Mutating a minibinder against a DUF1822 family protein

The target is a DUF1822 family protein from Cyanophyceae.

Target sequence: MATKQISLNTEQMPDFQQWKAANDSDFSLWDYLAGVANLEIALAFTKLLLPDFREHEGGIFLKEAFNLSIYEQWKNQLGNQLTEIEKVMNHQHLDDLLPGVENVGIENLFYLGQTMAQLWQSRLKFLYPQRNFQVLCYRETDTVVITFYQLELE

Starting binder: SSEYVRQIIKALGDATKEMKELLEKAKKAKTVEEHDEYYLQIRRTYRDALNEANRIGRNDLANGPEIKKLIDDFIEFSHSTEVAAYGARKALE

Folding the sequences together gives this model.
């Protein structure tokens, strides 16, 4: 059973609403980006939406989050359960990565997480077509979690 | 040395001390529910300190490499704490 993608709620984007109120009623998110966005920040977001990965001992990990010492600690705890190691090491709490949850709310953070999950799934399939991945995005109290792991690793 | 760097060291140091104390409480928990309540407090302490350190660090680009190392070391500490909390939780299950 697939969880349906929620819609972005722009009414819970107070800075966007402030700009919209100061402009015409058809002021769009593209108008907002044209006025406030920083191109270097936009380029950096591509690495969050379509991250780099690395392979280590058959596992696939977020390159930006991989740490060999932490991998060895998880391996010591979990043994050769590579799917479980991937799941714990690839998990990200979105509110740790980006400030502003208090402004946009957990629902909009979940929208971002679901969008990232779709993009991560597509990117993983493109880079590793012979492997099967599960990308998860779910809500907890105060946070949204995204992670991925390989299926059928024995 | 930079007042911003000193503020970051204090914020991360205070959080590290609190997270260590919470981890010890999580290890002594008698139920999964008790353990998970301490784990949630660890998560919140980490998040608040990380956000504060990043907010302060934006003011001191000249010390960027030192600030990055402080934050990276704190993140690694948090991951090690998560491994330990996982082990304590499994012992209760």
């Amino acid at each position: 059973m697939a969880t349906k993608q929620i819609s972005l709620n722009t009414e819970q984007m107070p800075d966007f609403q402030q700009w919209k109120a100061a402009n015409d009623s058809d002021f769009s998110l593209w108008d907002y980006l044209a006025g406030v966005a920083n191109l270097e920040i936009a380029l950096a977001f591509t690495k969050l939406l379509l991250p780099d990965f690395r392979e280590h001992e058959g596992g696939i990990f977020l390159k930006e989050a991989f740490n060999l010492s932490i991998y060895e600690q998880w391996k010591n705890q979990l043994g050769n359960q590579l799917t479980e190691i991937e799941k714990v090491m690839n998990h990200q709490h979105l509110d740790d990565l980006l400030p502003g949850v208090e402004n946009v709310g957990i629902e909009n953070l979940f929208y971002l997480g679901q969008t990232m999950a779709q993009l991560w799934q597509s990117r993983l399939k493109f880079l590793y077509p012979q492997r099967n991945f599960q990308v998860l995005c779910y809500r907890e109290t105060d946070t949204v979690v995204i992670t991925f792991y390989q299926l059928e690793l024995e | 040395s930079s007042e911003y760097v000193r503020q970051i060291i204090k914020a991360l140091g205070d959080a590290t001390k609190e997270m260590k104390e919470l981890l010890e409480k999580a290890k002594k928990a008698k139920t999964v529910e008790e353990h998970d309540e301490y784990y949630l407090q660890i998560r919140r302490t980490y998040r608040d300190a990380l956000n504060e350190a990043n907010r302060i660090g934006r003011n001191d680009l000249a010390n960027g490499p030192e600030i990055k190392k402080l934050i990276d070391d704190f993140i690694e500490f948090s991951h090690s704490t998560e491994v330990a909390a996982y082990g304590a939780r499994k012992a209760l299950e």

Every structure and binding effect described here is a computational prediction, not a measurement.

The first step is T81I, in the binder's third helix, where T81 has no steady contact with the target. With this mutation, binding should weaken, so the starting design remains the parent, the best design so far. Isoleucine makes no lasting contact either, but binder E76 loses its hydrogen bond to target N67, suggesting an indirect effect.

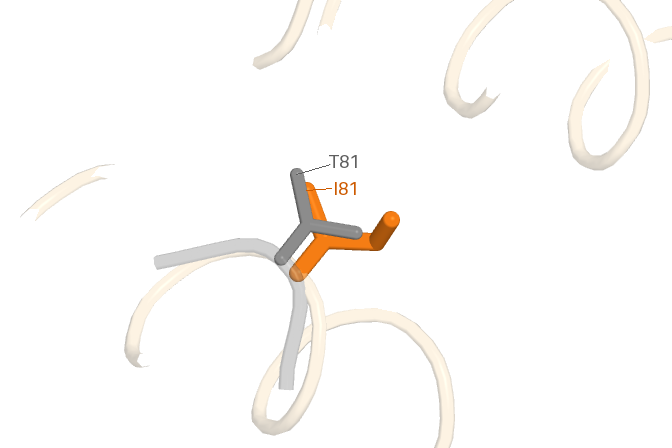
T81I, with the old side chain gray and the new one orange; target residues, blue in these close-ups, are too distant to appear here. Only one of the repeated predictions is pictured each time, with dashes for its possible hydrogen bonds; the text goes by what most predictions agree on, which may be fewer bonds.

Next come R43M and R44P in helix 2. R43 rests against and hydrogen-bonds to target H93 and forms a salt bridge with target D96, while R44 pairs with target D142. For predicted binding, the pair is highly detrimental and is dropped. The variant cannot be placed reliably on the target. Both positive charges are gone, and proline may also disrupt the helix.

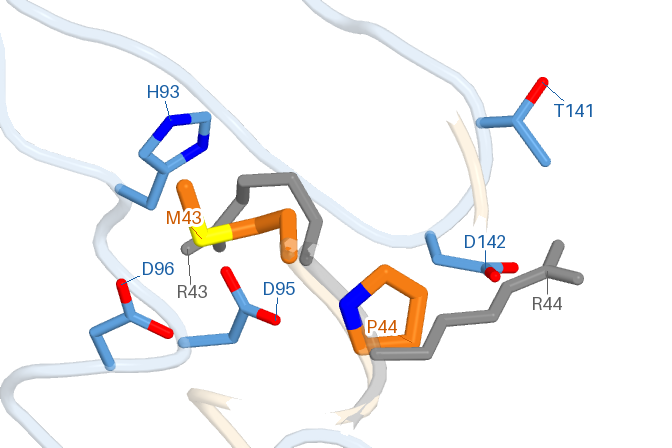
R43M and R44P, overlaid on the parent's pose, with target H93, D96 and D142.

H79G removes a helix 3 side chain that lies against target I70. Once it is in the sequence, affinity is predicted to be higher, and this variant becomes the parent. Glycine only grazes I70, while binder E76 now settles against target N67. Removing bulk may let the helix sit more comfortably.

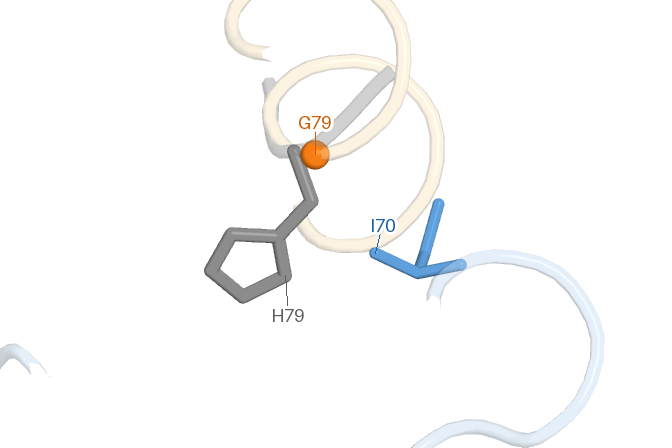
H79G beside target I70.

R43E and L50M change helix 2, where R43 holds target H93 and D96, and L50 brushes D96. When they are introduced, the modelled complex is weaker, and the parent stays. E43 hardly reaches H93, and M50 has no steady partner. Placing an acid near D96 is a plausible cause, though the mutations are not separated.

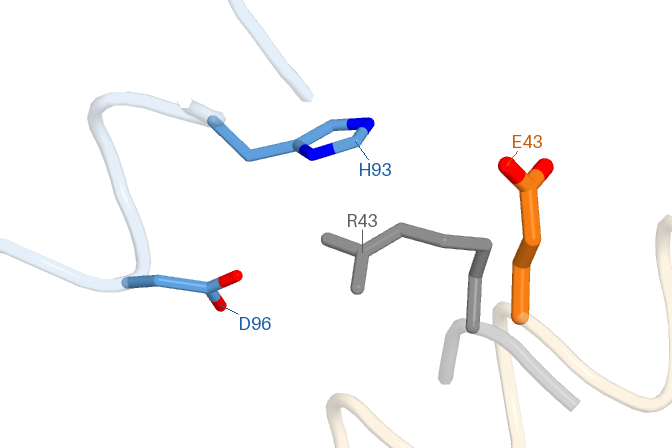
R43E with target H93 and D96.

E76R, G79L and V83N come together in helix 3. On the target, E76 contacts N67 and I70, G79 grazes I70, and V83 sits against Q73 and W74. What this variant does to predicted binding is reduce it sharply, so it is discarded. No dependable bound arrangement emerges, leaving no contacts to explain the loss.

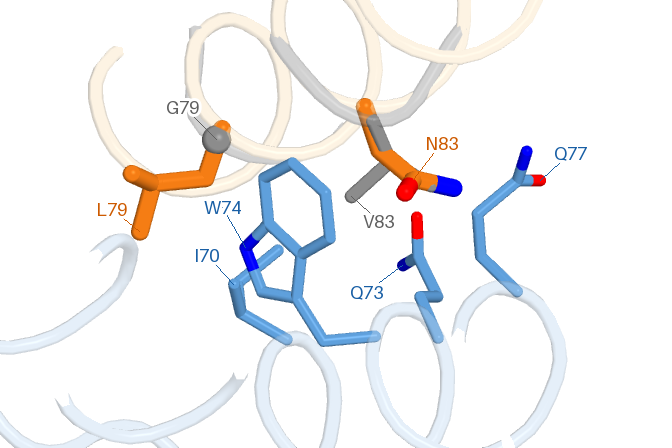
V83N and G79L, overlaid on the parent's pose, with target I70, Q73, W74 and Q77.

The next step pairs T16V in helix 1 with N51H in helix 2. T16 has no steady target contact, and N51 skims target D95 and D96. The variant is predicted to bind more tightly than the parent and replaces it. H51 hydrogen-bonds to the backbone of D95 and leans on target D96 and P99. Its ring may bridge a gap that asparagine leaves, although V16 could contribute without touching the target.

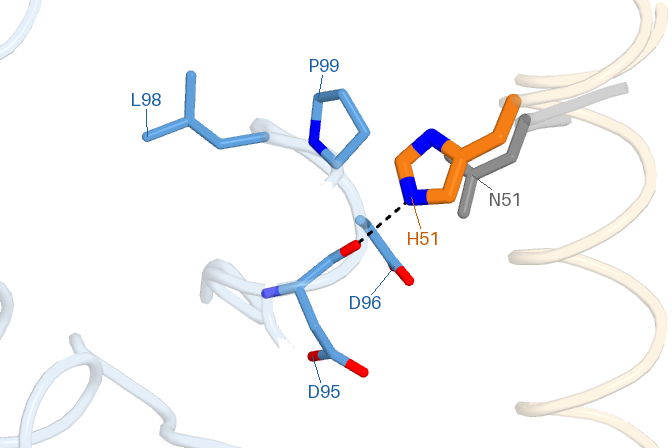
N51H with target D95, D96, L98 and P99.

E18K in helix 1 and T31S in a loop alter residues with no stable target partner. With both applied, binding should persist about unchanged, and the parent is retained. Neither replacement engages the target, which probably explains why even a charge reversal matters little.

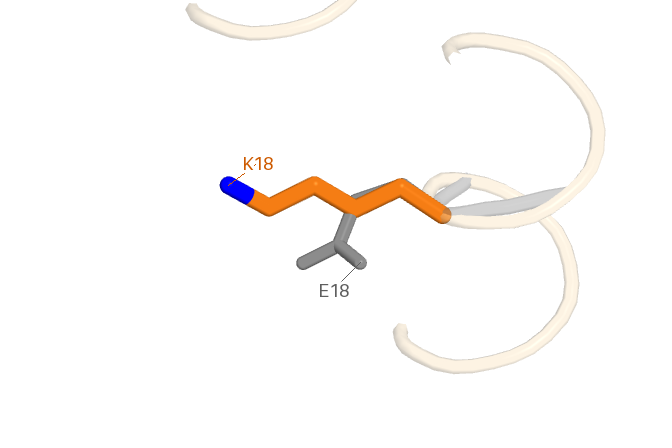
E18K, with no target residue close enough to show.

Y46R, R47K and Y86F span helices 2 and 3. On the target, Y46 lies against D96, R47 forms a salt bridge with D95, and Y86 covers W74, Q77 and L78. For computed binding, the set is detrimental and is not kept. R46 pairs with D96, K47 still pairs with D95, and F86 keeps the tyrosine's neighbors. These reasonable-looking contacts do not readily explain the decline.

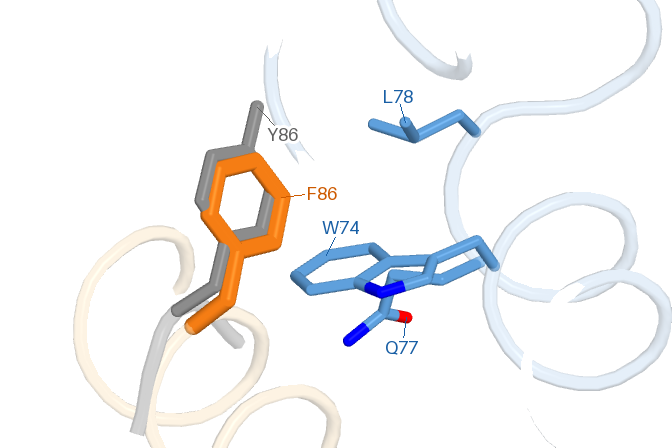
Y86F with target W74, Q77 and L78.

R43Y and G79I replace the arginine at target H93 and D96 and the glycine near target I70. With these in the sequence, expected affinity is far lower, and the parent stands. Y43 still meets H93 and hydrogen-bonds to target D95, but the salt bridge is gone. I79 presses on I70, while binder E76 loses its hydrogen bond to target N67. Lost charge and renewed bulk may both matter.

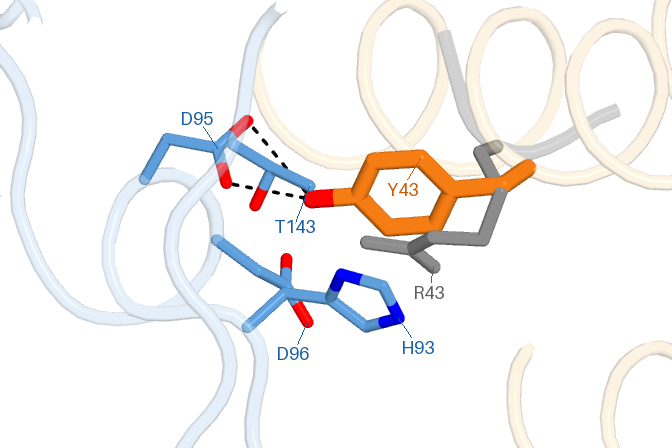
R43Y with target H93, D95 and D96.

E66I, S78M and A91G all change helix 3 residues without steady target contacts. When they are introduced, the predicted complex is tighter, and all three pass into the parent. None of the new residues engages the target, but binder E82 regains a hydrogen bond to target H91 seen in the starting design. A subtle shift of the helix is possible, though no single mutation can be credited.

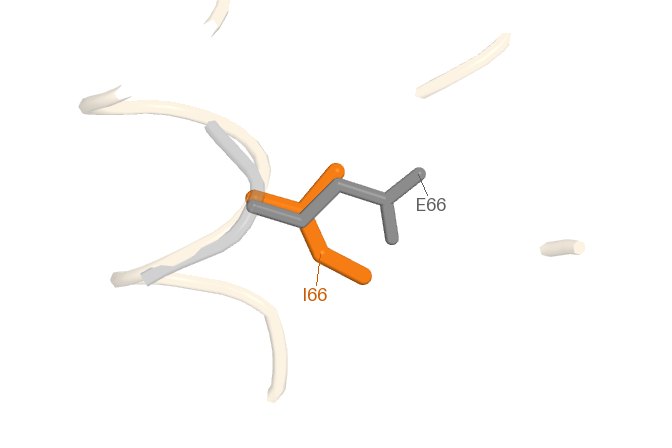
E66I, with no target residue within drawing range.

R43V, S80R and G87S follow. On the target, R43 holds H93 and D96, S80 hydrogen-bonds to Q73, and G87 skims Q77. Their computed effect is to reduce binding greatly, so the parent is unchanged. V43 scarcely reaches H93, R80 meets Q73 without the hydrogen bond, and S87 remains marginal. Binder V83 also loses a backbone hydrogen bond to Q77. Weakening polar contacts on both helices probably accounts for the drop.

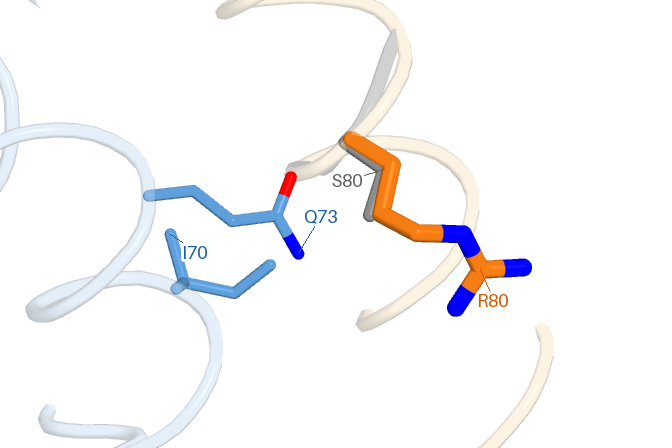
S80R with target I70 and Q73.

R43E now appears with Y86M, changing the arginine at target H93 and D96 and the ring over target W74, Q77 and L78. This variant is predicted to bind far less tightly than the parent and is set aside. E43 only brushes H93, and M86 retains just W74. Beyond the lost salt bridge, a slim methionine probably covers this patch less well than a ring.

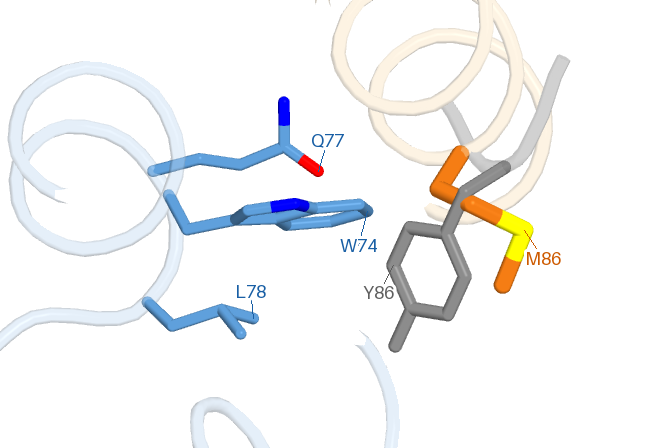
Y86M with target W74, Q77 and L78.

Y46K, on its own, replaces the tyrosine lying against target D96. When it is applied, binding should weaken, so the parent keeps Y46. Lysine makes a salt bridge with D96, but binder L50 loses its contact there. Arginine formed the same bridge in an earlier unfavorable set, suggesting that the ring's snug fit is worth more here than an added charge pair.

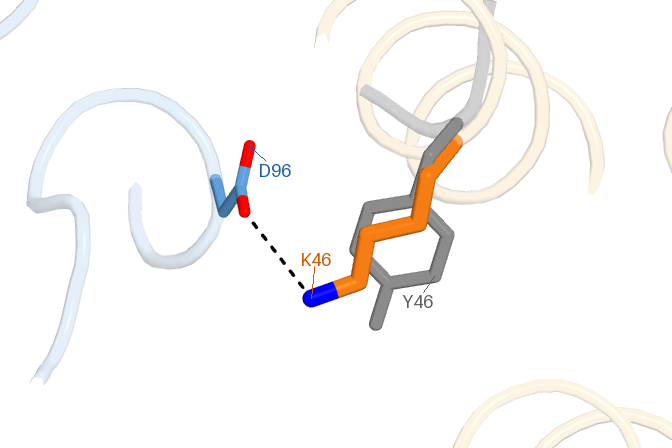
Y46K beside target D96.

G13A, L40I and G87A put one mutation in each helix. G13 has no steady target partner, L40 rests on target T141, and G87 skims target Q77. For predicted binding, the combination is roughly neutral and is not carried forward. I40 touches T141 only lightly, and the alanines add no firm contacts, so these sites seem to tolerate conservative changes.

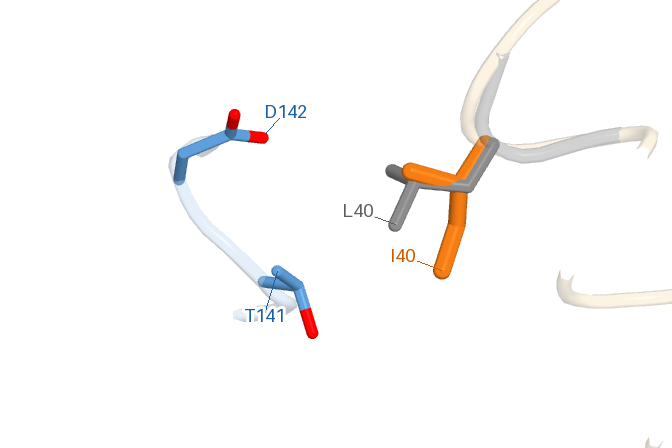
L40I with target T141 and D142.

E76F, S80H and V83Y put rings along helix 3, where the old residues hydrogen-bond to target N67, Q73 and Q77 respectively, V83 through its backbone. Once they are in, computed affinity is much lower, and the parent stays. H80 keeps the bond to Q73, but F76 and Y83 touch the target without hydrogen bonding, and binder L40 leaves target T141. The larger side chains may unsettle the fit.

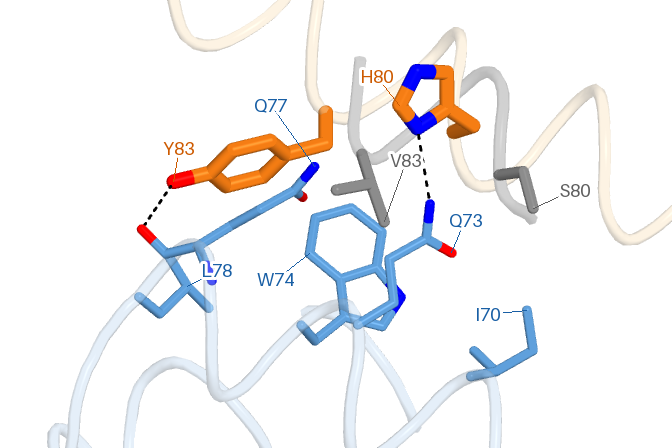
V83Y and S80H with target I70, Q73, W74, Q77 and L78.

S80Q and V83S change the serine bonded to target Q73 and the valine nestled against target Q73 and W74. With them introduced, the modelled complex is weaker, and neither is kept. Q80 loses the hydrogen bond, while S83 gains one to target Q77 but no longer lies against Q73. The new bond apparently cannot make up for a looser fit around Q73.

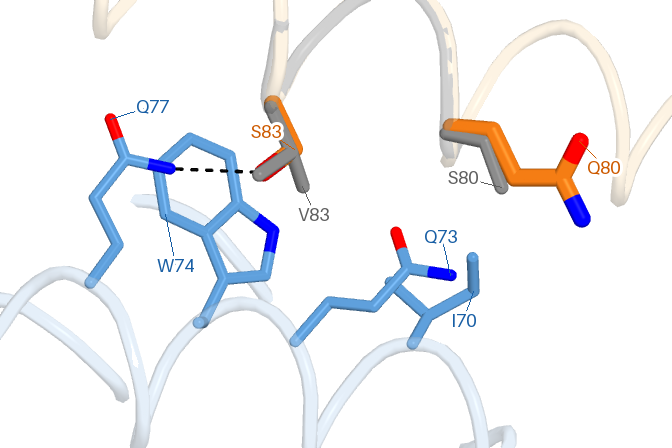
V83S and S80Q with target I70, Q73, W74 and Q77.

E76G and E82L replace helix 3 glutamates that hydrogen-bond to target N67 and H91 respectively. What they do to predicted binding is reduce it steeply, leaving the parent in place. G76 merely grazes target I70, and L82 hardly touches target W74. Neither has a side chain capable of hydrogen bonding, a likely reason for the loss.

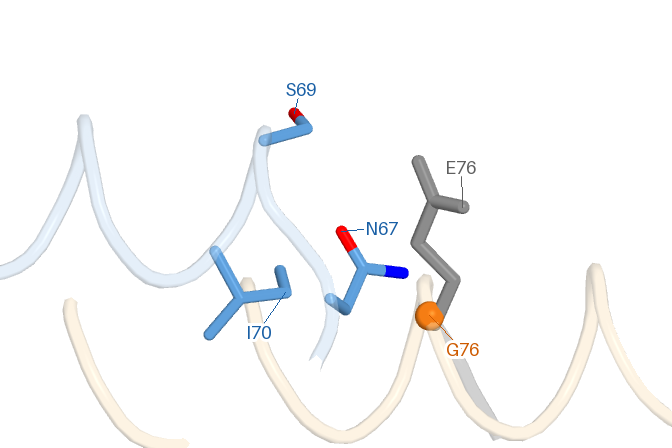
E76G with target N67, S69 and I70.

The best design carries T16V, N51H, E66I, S78M, H79G and A91G. It is predicted to bind far better than the start, with a confidently modelled interface.

Final binder: SSEYVRQIIKALGDAVKEMKELLEKAKKAKTVEEHDEYYLQIRRTYRDALHEANRIGRNDLANGPIIKKLIDDFIEFMGSTEVAAYGARKGLE

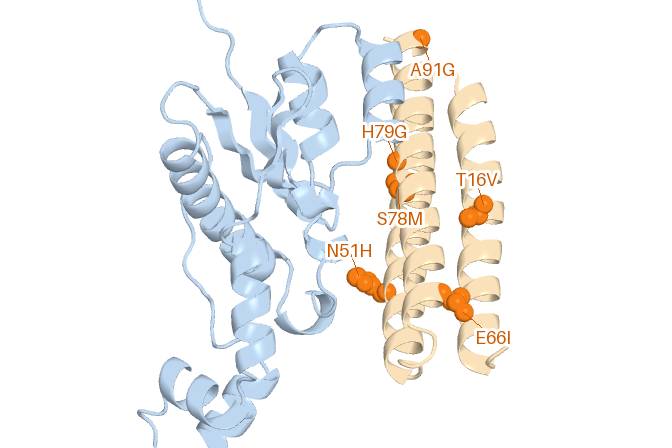
The final complex, with the target pale blue, the binder pale orange and side chains that differ from the start as orange spheres.

The predictions favor a binder that grips this target with two helices. On helix 2, they favor arginines at 43, 44 and 47 facing the target's acidic D95, D96 and D142, with R43 also bonding to target H93. Around them, tyrosine at 46 and leucine at 50 fit against target D96, and histidine at 51 reaches the target's D95 backbone and P99.

On helix 3, they favor hydrogen-bonding side chains at E76, S80 and E82 for target N67, Q73 and H91, glycine at 79, and a compact valine at 83 with an aromatic ring at 86 against target W74. They disfavor trading Y46 for a positive charge and, judging from combined mutations, replacing R43, crowding positions 79, 80 and 83, or removing the glutamates at 76 and 82.